# Fitting a helical minibinder to a GNAT acetyltransferase

How do you cover a greasy patch that has charges all around it? That is the problem posed by this site on a GNAT family acetyltransferase from Terracoccus luteus. Leucine, valine, proline and tryptophan offer nonpolar surface, while the acids and arginines beside them need either water or a partner.

Here is the target: MSDAAGQDRWLIELGDVTDPASEALLRRLVVELLERAAGEGASPSPDELEDGWDRLRRDDLAPPTGVFVVARRGGEDGPLVGCVGLLRQRGSDRGRSAELRHLYVRPAERGTGVAPGLLASAEEVARVWGARQVRAVVRDEQVEARSLLVRNGWRADPACGDGRLTLELG

And here is our 84-residue starting binder: SEEELVEFLMELIDEQLERVKEFVEEQSSPEDKEKKARKMFRRLVKLFAFVQDKMEYLSDENAEKVKKKVREFYKEAKKIFRSQ

Folding the sequences together gives this model.
């Protein structure tokens, strides 16, 4: 194709959390979270990194229990620039909610619309699931993600105090 | 019975893989390609939700078998769709 303009954008697609590129992106998320928690100039130890990775992996973001959505730049062979996971709540009394996990965009891609696009895709998945709510627990160090969620209609529950944000789906 | 439910789910998943192949083989204009991809995205998400709901009626062993089948399906469906 001679039209290069059509290949400078990112595309949202279903991902596979077990792909090496997906794991690399999620490990970057773990590093960033730990570095922000430790403060400027501090580096997490290898043990801290592996612990963070192990906790992140406990979320089963593979079908059928979860969905992993990725943003890719530059076509099918391009790099992953962001991701988001969604877990479906199971059981009759919980089948009306979903949990948003691991919303992440590479630093160089922030401000380009990738994070809002991933968020919109996750909300669409939740709607297709028939969920009435989507919930997320956003750590203090995830300032950008929290701001994005609030801006997009997610609200804190004053009674919880645990960093939980909820979006009601109508 | 539980065994009948497992058999049904396995057959359903196999049928859905054939549907993915048919979807990819359909002639479509370049303008319709994005719409086609979104339609497939929604179909897969609905399938996964349905299977997950039915897995609650299965023993852990049989639920694991169905889960593995879904994941094999997903890997194959991704390959077929990306080859477009």

The binder meets the site with its second and third helices, and every replacement we discuss is in the binder. All structures and effects on binding are computed, and none is measured.

## 1. A49H

Once A49H is adopted, the binder is predicted to hold the target about as before. The alanine, in helix 2, touches target R88 and hydrogen-bonds to it through the backbone. Histidine keeps that bond, adds a side-chain bond and reaches target W129. Elsewhere, binder K75 loses target D16 and T18, so gains and losses may cancel. The starting design remains the running best.

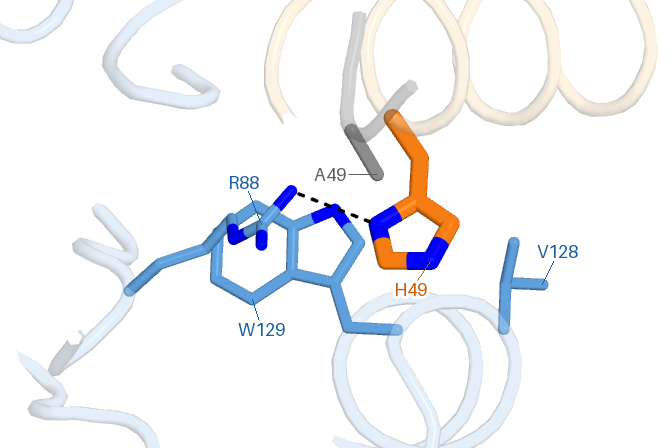
A49H beside target R88, V128 and W129, with the old side chain gray, the new one orange and target residues blue. These views use one predicted model apiece and draw its polar contacts as dashes; only those that persist from model to model count as bonds in the text.

## 2. R82N

There is reason to expect that R82N makes binding neither stronger nor weaker. Near the end of helix 3, the arginine sits close to another positive charge, target R72. Asparagine removes that pairing and only grazes target E76. Perhaps water already screens the repulsion. We keep the arginine.

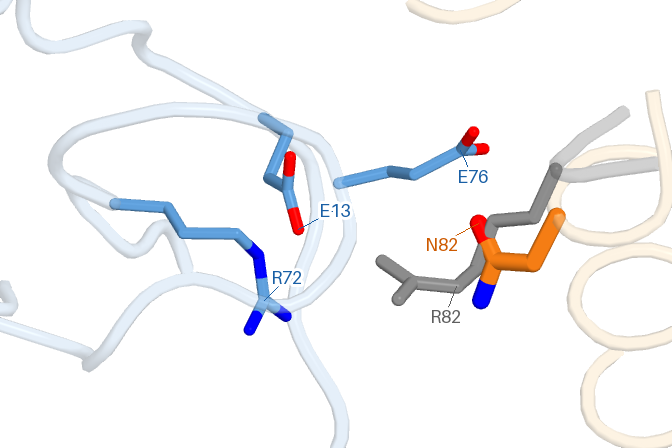
R82N near target E13, R72 and E76.

## 3. F41L+R42L

According to the prediction, F41L+R42L makes the binder better at holding the target. In helix 2, L41 covers target L14 and V125, as the phenylalanine did. L42 gives up the arginine's salt bridge to target E124 and simply rests against that residue. Nearby, binder V45 gains target V67 and a backbone hydrogen bond to W129. The leucines may let the helix settle more snugly, though we cannot credit either alone. This becomes the running best.

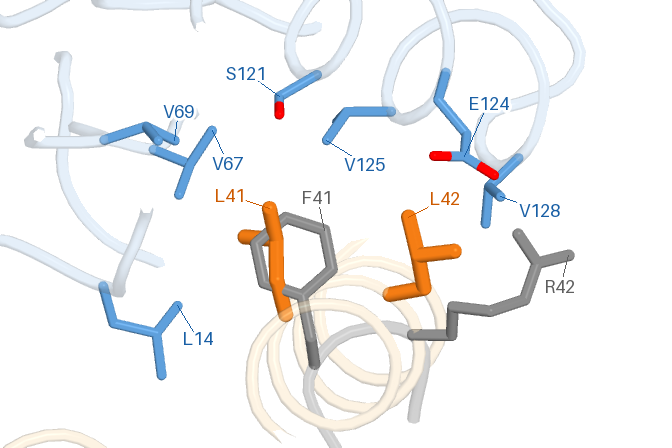
F41L+R42L among target L14, V67, V69, S121, E124, V125 and V128.

## 4. R38N+A49E

Once R38N+A49E is in the sequence, predicted affinity is far lower. Binder R38 forms a salt bridge with target E124, which asparagine reduces to a hydrogen bond. E49 gains a salt bridge to target R88, but the alanine's backbone bond to R88 disappears, as does a bond from binder Q52. The lost charge pair could be responsible, or the cost of putting a carboxylate against target W129. We carry neither replacement forward.

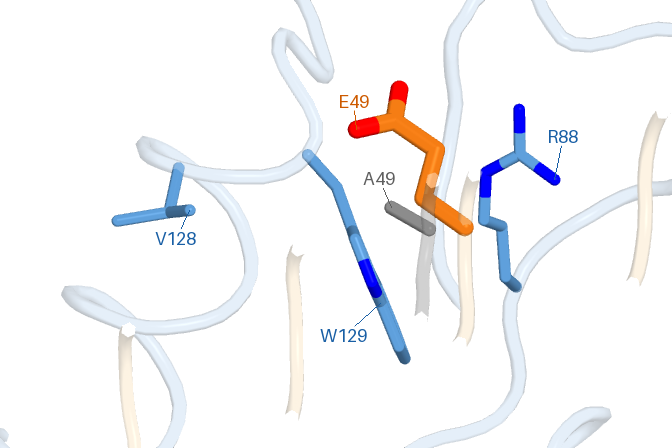
A49E beside target R88, V128 and W129.

## 5. K69R+Y74Q

We next see K69R+Y74Q, in helix 3, and the computed outcome is essentially no change. Position 69 has no lasting target contact with either side chain. Q74 still touches target L14 and P63 but loses the tyrosine's hydrogen bond to the G15 backbone. Binder K78 picks up a bond to the L14 backbone, which may compensate. The running best stands.

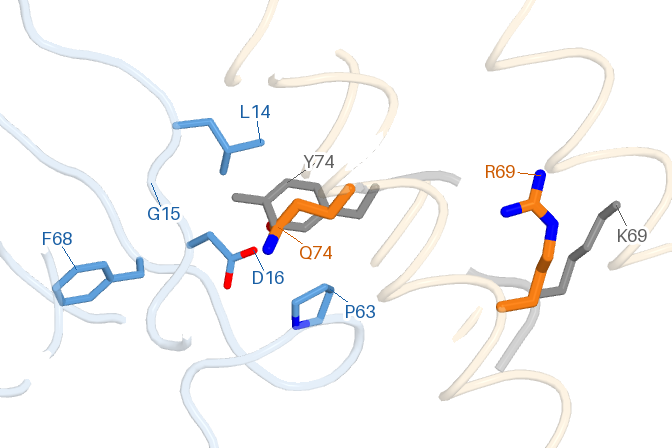
Y74Q+K69R, shown with target L14, G15, D16, P63 and F68.

## 6. V45A

For predicted binding, V45A is beneficial. The valine, in helix 2, lies against target V67, V125 and W129. Alanine lets go of V67 but keeps the others, along with the backbone bond to W129.

Why would less side chain help? Look at the binder's neighboring residues: M40 now reaches target L14, L42 reaches V128, and F48 takes over V67. A plausible reading is that the branched valine was propping the helix away from the surface. V45A joins the running best.

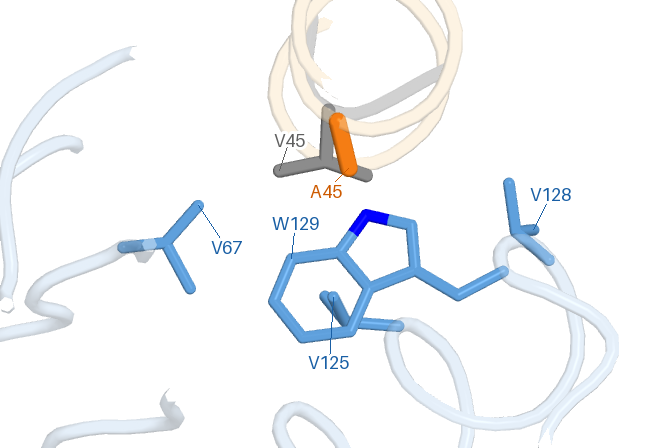
V45A facing target V67, V125, V128 and W129.

## 7. E56Q

With E56Q adopted, modelled binding is about as tight as before. The glutamate forms salt bridges with target R90 and R94, whereas neutral glutamine only brushes R94. These loop arginines are probably well hydrated, so pairing with them may earn little. We keep E56.

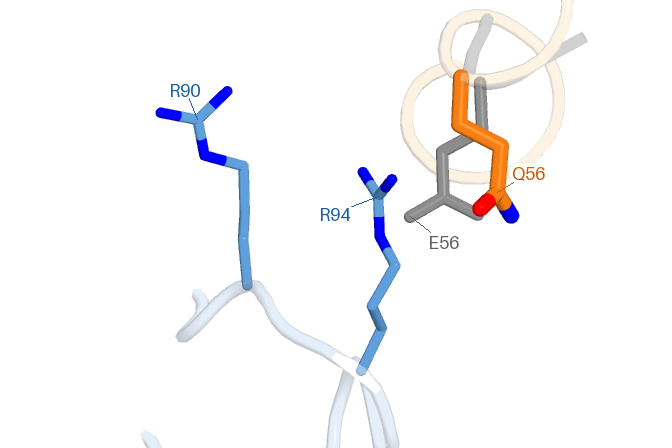
E56Q near target R90 and R94.

## 8. K33P+E34S

We can expect K33P+E34S to leave binding much the same. In helix 2, proline makes fuller contact with target L11 than lysine did, while serine trades the glutamate's L11 contact for a hydrogen bond to the target I12 backbone. Meanwhile, binder M40 and L44 lose target L14, possibly offsetting those gains. Neither replacement is kept.

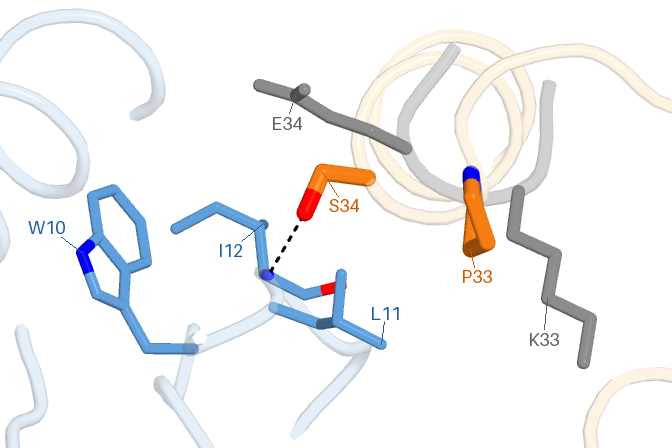
E34S+K33P beside target W10, L11 and I12.

## 9. Y74F

The prediction is that Y74F makes the binder no better or worse at holding the target. Without the hydroxyl, the bond to the target G15 backbone goes, but the ring stays against L14 and P63 and also meets D16. Glutamine lost that bond too, which suggests it is dispensable. Tyrosine stays in the running best.

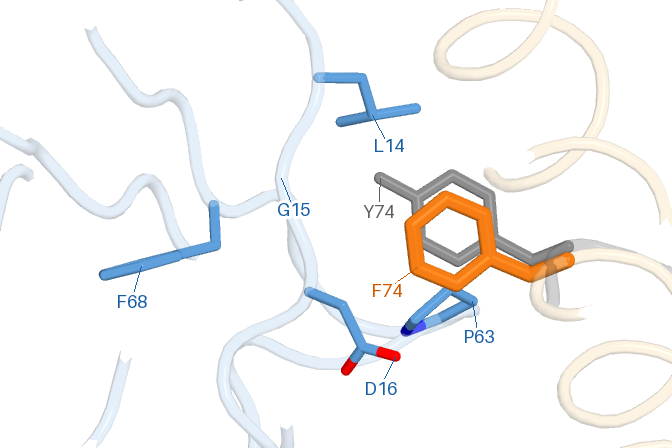
Y74F among target L14, G15, D16, P63 and F68.

## 10. L41M+V51Y

With L41M+V51Y in the sequence, computed affinity is about unchanged. Flexible methionine keeps the leucine's contacts with target L14, V69 and V125 and extends to S121. Tyrosine, despite its size, barely reaches target P64, which the valine lay against. The extra bulk appears to bring no net benefit, and we leave both behind.

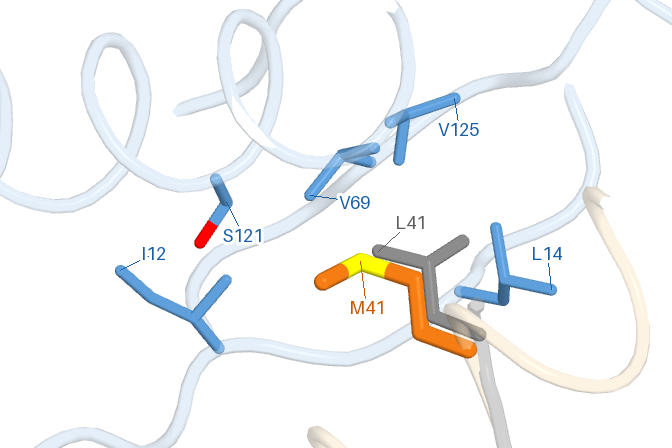
L41M among target I12, L14, V69, S121 and V125.

## 11. L44M+K75L

The binder now receives L44M+K75L, and the predicted outcome is no appreciable change. Methionine covers target L14 as leucine did, a conservative exchange on nonpolar surface. At position 75, lysine and leucine alike only skim target D16, so there is apparently little to gain or lose. The running best is unchanged.

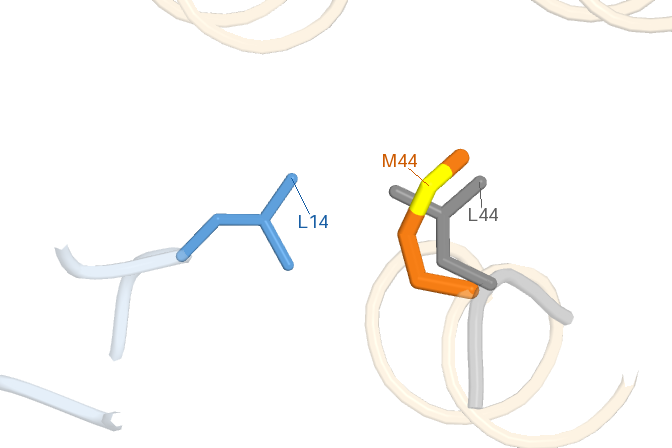
L44M against target L14.

## 12. A45V+A49S

For binding, A45V+A49S is predicted to be strongly detrimental. The restored valine adds a contact with target V128, yet binder M40 loses target L14 and F48 loses V67, reversing gains that came with alanine. S49 keeps the backbone bond to target R88 and also touches W129.

This fits the idea that valine props the helix up. The decline is larger than the gain from V45A, so serine may contribute, though its contacts don't show how. Both alanines stay.

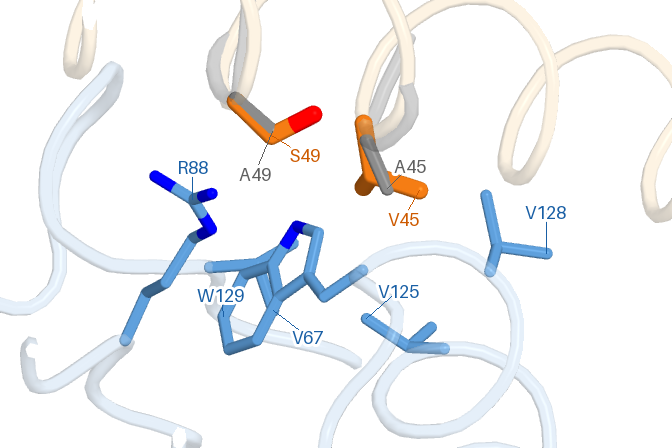
A45V+A49S facing target V67, R88, V125, V128 and W129.

## 13. Q52F+K78L

Once Q52F+K78L is adopted, the binder is expected to bind much as before. Phenylalanine gives up the glutamine's hydrogen bonds to target R88 and R90 but lies against both, as well as P64 and T65. Leucine loses the lysine's salt bridge to target D19 and retains only D16. An aromatic face against arginines may make up for the lost polar contacts. We keep neither replacement.

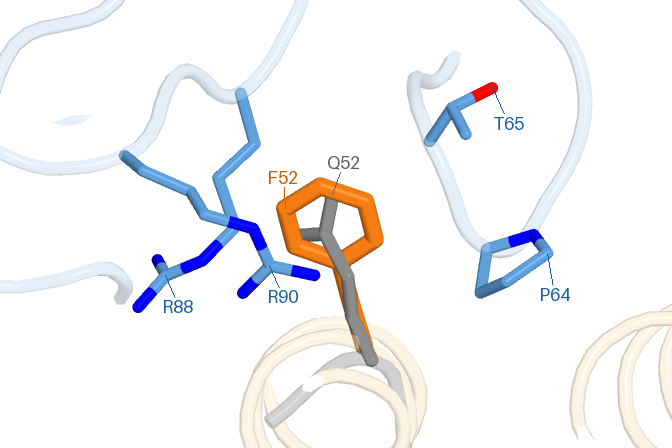
Q52F beside target P64, T65, R88 and R90.

## 14. K46Q+Q52W

There is reason to expect that K46Q+Q52W makes binding weaker. Q46 touches target V128 just as lysine did. W52 spreads as far as target Q89, but the glutamine's hydrogen bonds go, and binder D53 loses its salt bridge to target R90. Phenylalanine was tolerated without those hydrogen bonds, so tryptophan's bulk is a likelier cause, although K46Q could also be responsible. The running best holds.

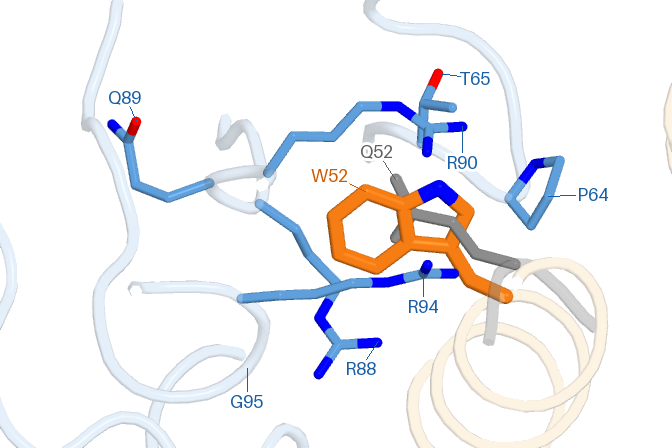
Q52W among target P64, T65, R88, Q89, R90, R94 and G95.

## 15. R82N

According to the prediction, R82N, now on the current running best, leaves the binder's hold about the same. Asparagine removes the like-charge approach to target R72 and exchanges a hydrogen bond to the target E76 backbone for one to the L14 backbone. Again, relieving that repulsion seems to matter little, and the arginine stays.

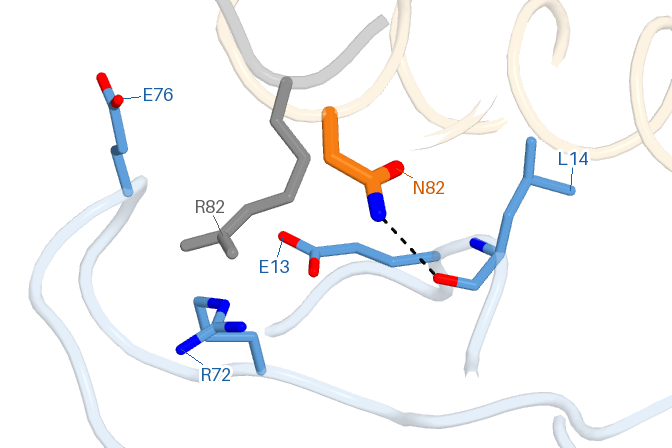
R82N near target E13, L14, R72 and E76.

## What this target wants

The best design overall carries F41L+R42L+V45A, and its predicted binding is far better than that of the starting design.

Here is its sequence: SEEELVEFLMELIDEQLERVKEFVEEQSSPEDKEKKARKMLLRLAKLFAFVQDKMEYLSDENAEKVKKKVREFYKEAKKIFRSQ

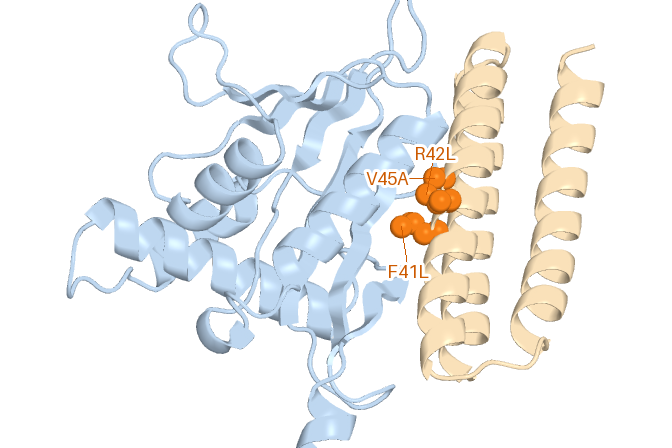
The final complex, with the target pale blue, the binder pale orange and side chains that differ from the start as orange spheres.

The predictions favor a closely seated helix 2. That means aliphatic side chains at binder positions 41, 42 and 44, over target L14, V69, V125 and V128, with methionine tolerated at 41 and 44. Above all, it means a small residue, alanine, at 45, facing target V125 and W129. Binder F48 and V70 cover target P63 and P64, though neither was varied, and position 74 contacts target L14 and P63 as tyrosine, phenylalanine or glutamine.

At the polar border, the predictions favor retaining binder R38 opposite target E124, alanine or histidine at 49 beside target R88, and glutamine or phenylalanine at 52. Charges at binder positions 56, 75, 78 and 82 appear less important.

What they disfavor is valine at 45 and the combinations R38N+A49E, A45V+A49S and K46Q+Q52W. On this surface, a longer reach or an extra salt bridge seems to count for less than letting the helix lie close.